A nanobody against an SGNH/GDSL hydrolase family protein

The starting design is a nanobody that rests its three CDR loops and part of its framework on a loop-rich face of an SGNH/GDSL hydrolase family protein from Enterobacterales.

Target sequence, possibly a single domain: MEYIHSYLKGGSWFTLGDSITERGWYQPIVAENLGLAHWTNYGIGGTCIAQKNEHDNSAICLRYKTMGEDPDLITIWGGGNDFGFNFGSEGGTEIGDRNDKTSLTFYGAMDLLLTGVIKKYPLARVGFCCYDTRFNCAWS

Starting binder: DVQLQASGGGSVQAGGSLRLSCVASQNISPDKKMGWYRQVPGSQRERVALINSRGTDYAGSVEGRFTISRDNAKNSIYLQMNNLKPEDSAVYYCRALAGGVYWGQGTQVTVSS

Computed backbone of the complex, before any changes:
Amino acid sequence: MEYIHSYLKGGSWFTLGDSITERGWYQPIVAENLGLAHWTNYGIGGTCIAQKNEHDNSAICLRYKTMGEDPDLITIWGGGNDFGFNFGSEGGTEIGDRNDKTSLTFYGAMDLLLTGVIKKYPLARVGFCCYDTRFNCAWS
Amino acid sequence: DVQLQASGGGSVQAGGSLRLSCVASQNISPDKKMGWYRQVPGSQRERVALINSRGTDYAGSVEGRFTISRDNAKNSIYLQMNNLKPEDSAVYYCRALAGGVYWGQGTQVTVSS
């Protein structure tokens, strides 16, 4: 049996996202490759990064607040529902402006999400991946 | 493999202070997460204080009373514990995330009222 050693071997992992994350298919593979000891799945299907409206409490940009303590790694995989199937004003989310600070636009929600996660988990490694070619994966 | 040696525990009356030390057997880069956890019998280990090059992180129950620090030249981290309370009594463990998770042996802290 071959092991891939990593900085994160033995660490704990929070996976925040939508249905891709909720399914739980990628976590065992990634955990084996990185040697992670445990993951907690915070994926919820059908959810967007931004709020679909002011009553949408399921948005990823708000849900990070419900996550537990002391992760070593946090990954956020989202954006597919924000932009997939033309979610715009009809039931998805508005893209907004890069300077937005509202959870009701994609750019505003992204700012709130990434700023909030880094503030809540200052010592965790944070990776973000968006399922839209306009927004590549990023790591902290 | 990294070996961690924790020391500095003891008995103290409430309101007192203790300083814990954790020495690593080899150099650990400042960007790696190190810290202190504690455990009472029958409970899970709980986070106390963590440190890396980006900053520090404290459990709410110890914030303002405990201070974690790092001396890279000595391959060591420290925990200054002030205004100790009986609920701080536990075995304290140091931990490093440095190409794996490594734990030190515990050091007992006992705070009497």

Numbering is sequential along each chain and follows no antibody scheme. All structures here are models, and every effect on binding is a prediction drawn from them.

The binder's Lys33, Arg47 and Arg95 form salt bridges with an acidic target loop carrying Glu69, Asp70 and Asp72. CDR2 covers target Pro122 and Leu123, while CDR1 and CDR3 meet the end of a target helix around Tyr7. Every mutation below is in the binder.

The first mutant changes Thr56 to Asn and Gly100 to Ile. Thr56 grazes target Pro122 and Leu123, and Gly100 brushes target Ser6, Tyr7 and Lys9. It ranks far lower than the start and has no reliable pose. A branched isoleucine may strain CDR3, but neither mutation is tested alone.

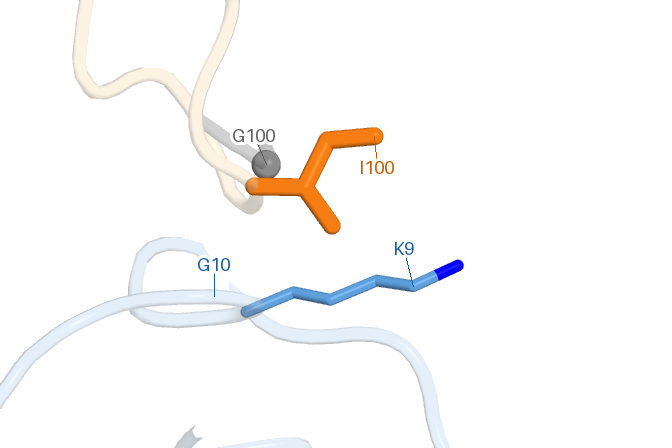
Gly100 to Ile, laid onto the earlier pose, with the old residue gray, the new one orange, and target Lys9 and Gly10 blue. In every panel, a dashed line is a polar contact in that particular model; the text counts only contacts that most of the models share.

Lys33 to His comes with Arg54 to His. Lys33 forms salt bridges with target Asp70 and Asp72, and Arg54 hydrogen-bonds to the target backbone at Leu123 and Ala124. Predicted binding is far worse. The model cannot place the binder with confidence, plausibly because histidine, short and mostly neutral, lacks the reach and charge for those salt bridges.

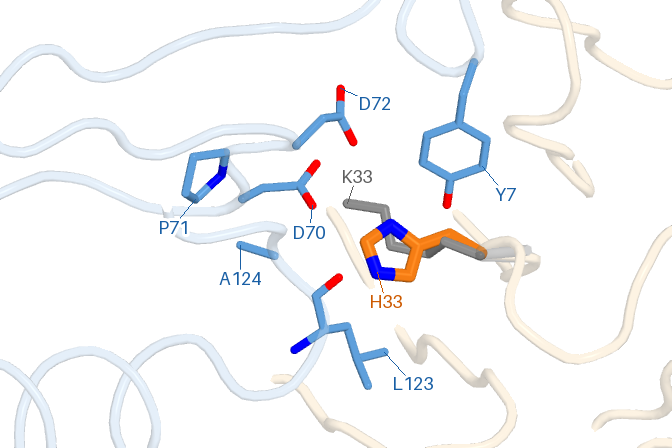
Lys33 to His, laid onto the earlier pose, near target Asp70, Asp72 and Leu123.

In CDR3, Arg95 to Tyr is paired with Gly99 to Ala. Arg95 makes a salt bridge with target Asp72, while Gly99 skims target Ser6, Tyr7 and Lys9. By the model, this mutant is much less likely to bind. No dependable pose emerges, and either the lost charge or a stiffer loop could be responsible.

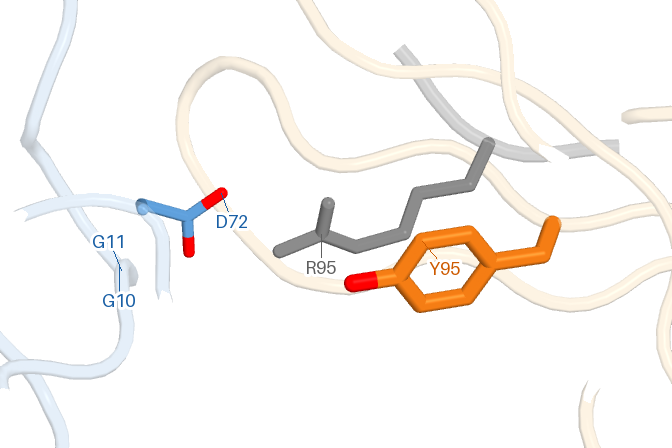
Arg95 to Tyr, with target Gly10, Gly11 and Asp72.

The next mutations are Asp57 to Leu and Gly100 to Gln. Asp57 lies against target Pro122 and Leu123, and Gly100 makes only glancing contact. The mutant ranks far lower, and its placement is uncertain. Leucine looks suited to that nonpolar patch, but the aspartate may help shape CDR2.

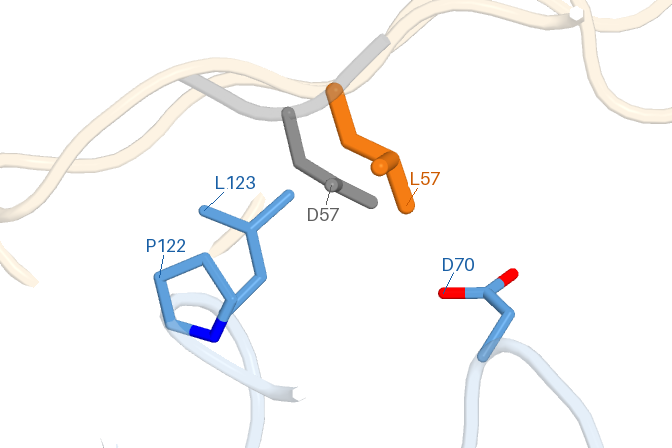
Asp57 to Leu, with target Asp70, Pro122 and Leu123.

Lys32 to Phe alters a CDR1 residue that leans on target Tyr7. The modelled interaction gets stronger, and this becomes the running best. Phe32 keeps that contact, the binder's Lys33 backbone gains a hydrogen bond to Tyr7, and a backbone bond with target Lys9 passes from binder Val101 to Gly100. An aromatic ring probably fits against tyrosine better than a flexible, charged chain does.

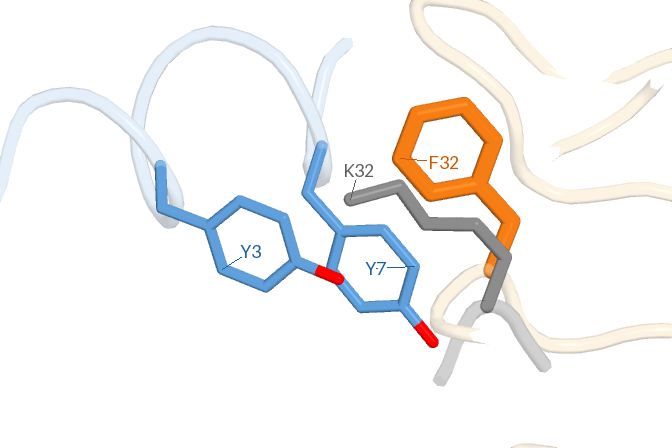
Lys32 to Phe, with target Tyr3 and Tyr7.

Gly100 to Ser changes the residue whose backbone now bonds to target Lys9. This mutant is predicted to bind worse than the Phe32 design. Ser100 hardly meets the target, the Lys9 bond returns to binder Val101, and bonds to the target backbone at Ser6 and Ala124 disappear. Serine seems to shift how CDR3 lies.

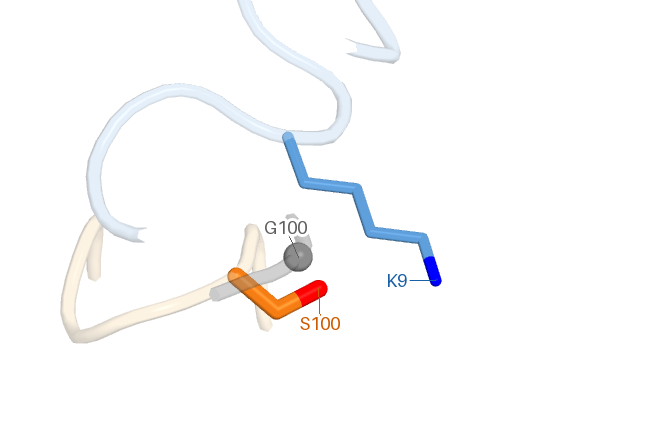
Gly100 to Ser, with target Lys9.

Leu97 to Gln and Gly99 to Leu are made together. Leu97 nestles against target Tyr7, Leu8 and Asp72, and Gly99 shares a backbone hydrogen bond with target Ser6. The pair ranks lower. Gln97 bonds to the target backbone at Tyr7 and Lys9 but leaves Leu8, while Leu99 keeps the Ser6 bond and adds packing. The new bonds may not repay the cost of burying a polar amide.

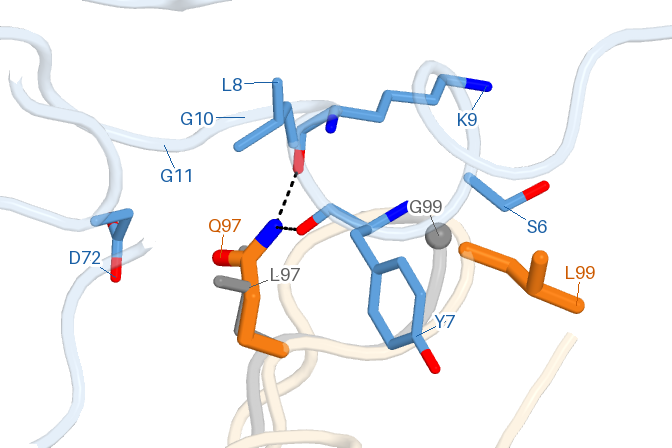
Leu97 to Gln and Gly99 to Leu, with target Ser6 through Gly11 and Asp72.

Another mutant combines Asp31 to Thr with Leu97 to Val. In the running best, Asp31 only brushes target Tyr3, Tyr7 and Arg125, whereas Leu97 sits against target Tyr7, Leu8 and Asp72. The modelled interaction gets much weaker, leaving no trustworthy pose. Valine may be too short to fill leucine's place, though Thr31 could contribute.

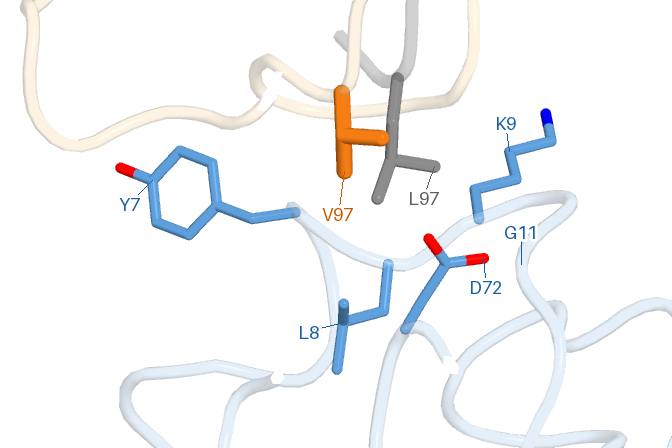
Leu97 to Val, with target Tyr7, Leu8 and Asp72.

Lys33 to Arg is tried with Gly100 to Leu. Lys33 pairs with target Asp70 and Asp72, and the Gly100 backbone bonds to target Lys9. The result ranks far below the running best and cannot be placed reliably. Arginine keeps the charge, so its bulkier tip, the new leucine or both may fit poorly.

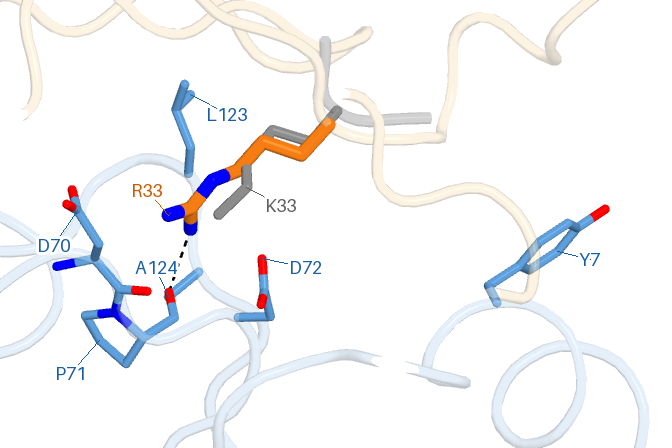
Lys33 to Arg, with target Tyr7, Asp70, Asp72 and Leu123.

Asn52 to Val replaces a CDR2 side chain resting on target Leu123. Binding becomes far less likely, by the model. There is no firm pose to inspect, but the loop may need asparagine's shape or polar amide despite the nonpolar neighbor.

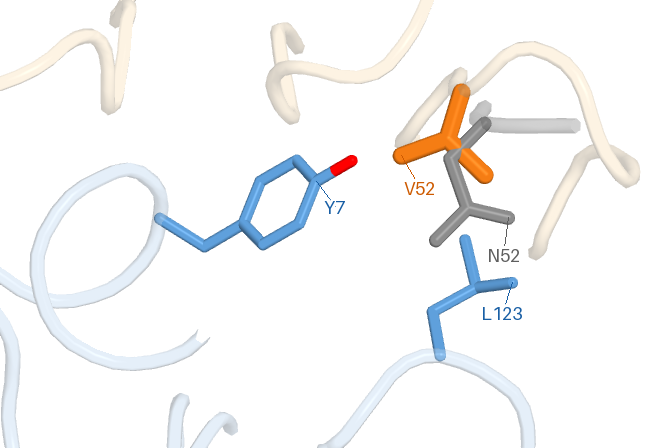
Asn52 to Val, with target Tyr7 and Leu123.

Arg54 to Gly accompanies Ala98 to Leu. Arg54 bonds to the target backbone from Pro122 to Ala124, close to the like charge of target Arg125, and Ala98 grazes target Tyr7. Predicted binding is worse. Neither new residue makes much contact, and binder Arg95 loses its salt bridge with target Asp72. The bonds made by Arg54 may outweigh the nearby repulsion.

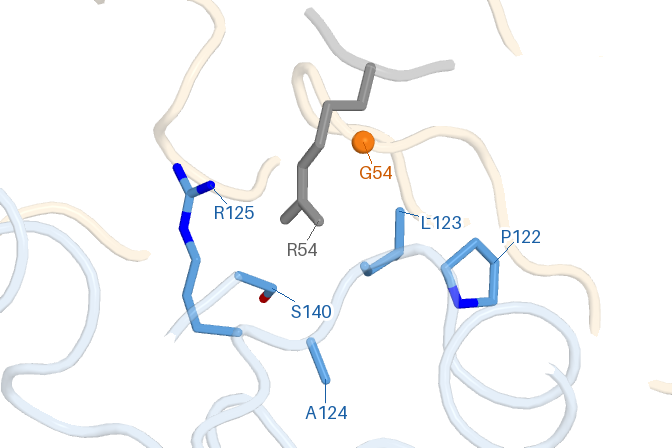
Arg54 to Gly, with target Pro122 through Arg125 and Ser140.

Phe32 to Tyr and Arg54 to Pro change the ring on target Tyr7 and the arginine that grips the target backbone around Leu123. This mutant ranks lower. Tyr32 still meets Tyr7, but Pro54 has no lasting contact, and binder Lys33 loses its salt bridge with target Asp70. Proline cannot donate hydrogen bonds and is the likelier cause, though it is not tested alone.

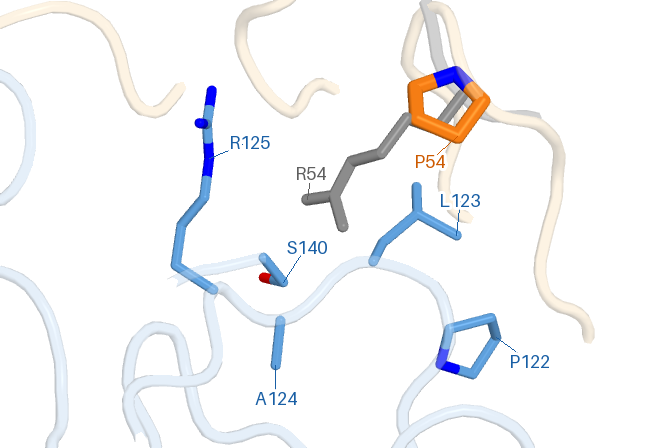
Arg54 to Pro, with target Pro122 through Arg125 and Ser140.

Asn52 to Phe puts a ring where asparagine meets target Leu123. The mutant is predicted to bind far worse, and no convincing pose is found. Together with the valine result, this suggests that the position favors a small polar side chain.

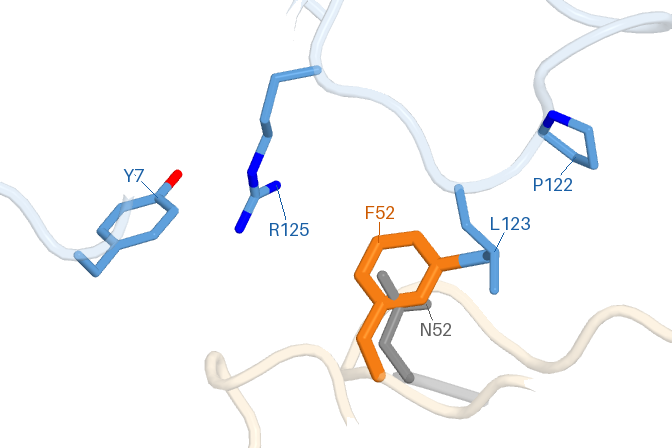
Asn52 to Phe, with target Tyr7, Pro122, Leu123 and Arg125.

Ser29 to Pro is combined with Leu50 to Met. Ser29, in CDR1, has no stable target contact, and Leu50, in CDR2, touches target Leu123. The mutant ranks higher, so both mutations join Phe32 in the running best. Pro29 stays off the target and Met50 only grazes it. Binder Asn52 gains a bond to the target's Leu123 backbone and binder Leu97 reaches target Gly10, while other contacts go, including the salt bridge from binder Arg95 to target Asp72. Proline may steady CDR1, but the contacts do not clearly explain the gain.

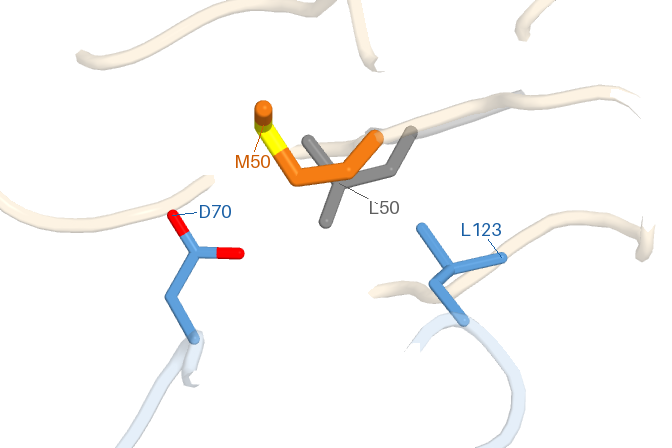
Leu50 to Met, with target Asp70 and Leu123.

Phe32 to Leu replaces the ring that now covers target Ser6 and Tyr7. The modelled interaction weakens. Leu32 holds only Tyr7, and binder Asp57 slips off target Pro122, although binder Asp31 regains a salt bridge with target Arg125. The broader ring probably covers this helix end better.

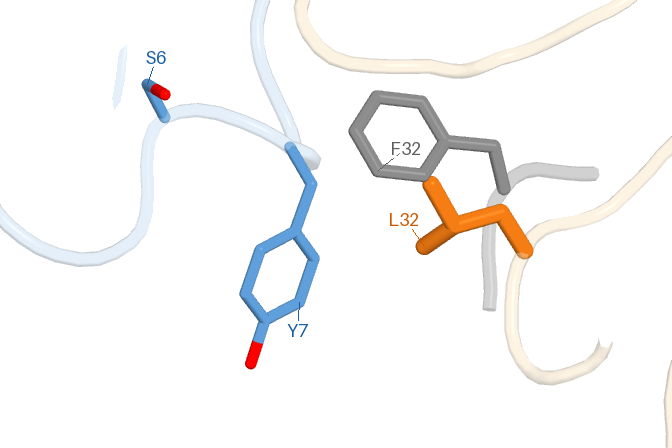
Phe32 to Leu, with target Ser6 and Tyr7.

Thr56 to Met is paired with Gly100 to Gln. Thr56 skims target Pro122 and Leu123, and Gly100 has its backbone bond with target Lys9. Predicted to bind better, this mutant becomes the running best. Both new residues touch the target only lightly, which explains little, though binder Lys33 gains a bond to the backbone of target Asp70. Since Gln100 is tolerated here, its earlier poor result may stem from Asp57 to Leu, although the backgrounds differ.

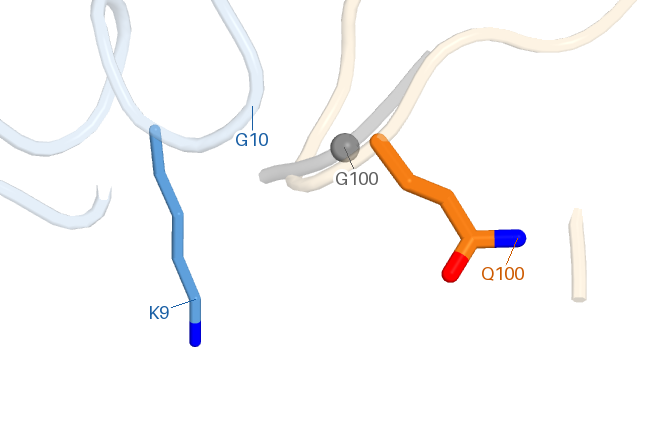
Gly100 to Gln, with target Lys9 and Gly10.

The best design overall carries Ser29 to Pro, Lys32 to Phe, Leu50 to Met, Thr56 to Met and Gly100 to Gln. It ranks far higher than the start, and its interface is modelled with confidence.

Final binder: DVQLQASGGGSVQAGGSLRLSCVASQNIPPDFKMGWYRQVPGSQRERVAMINSRGMDYAGSVEGRFTISRDNAKNSIYLQMNNLKPEDSAVYYCRALAGQVYWGQGTQVTVSS

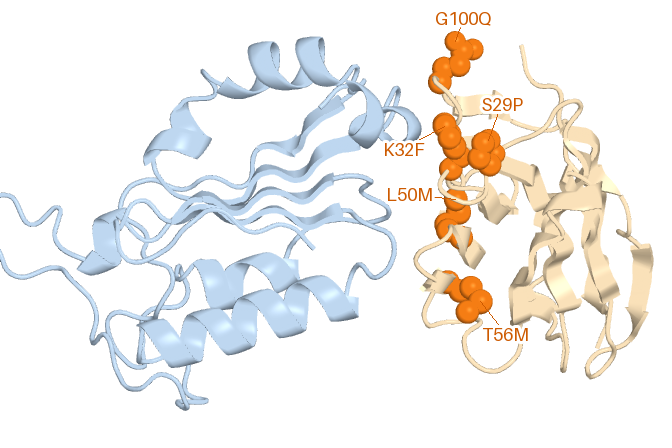
The whole final complex, with the target pale blue, the binder pale orange and side chains that differ from the start as orange spheres.

For this target, the predictions favor positive charge facing the acidic loop. Binder Lys33 pairs with target Asp70 and Asp72, binder Arg47 with target Glu69, and binder Arg95 with target Asp70, which also accepts a hydrogen bond from binder Tyr37. Against target Tyr7 they favor phenylalanine at binder position 32, the only gain traced to a single mutation, with leucine nearby at 97. Around target Leu123 they favor the binder's polar Asn52 and Arg54, which can bond to exposed backbone, and probably Asp57.

The models argue against hydrophobic replacements at binder position 52, leucine at 32 and serine at 100. Less certainly, because the mutations come in pairs, they disfavor replacing Lys33, Arg54, Asp57, Arg95 or Leu97. Binder positions 29, 50, 56 and 100 leave room for change, but the choice of side chain can matter even where contact is light.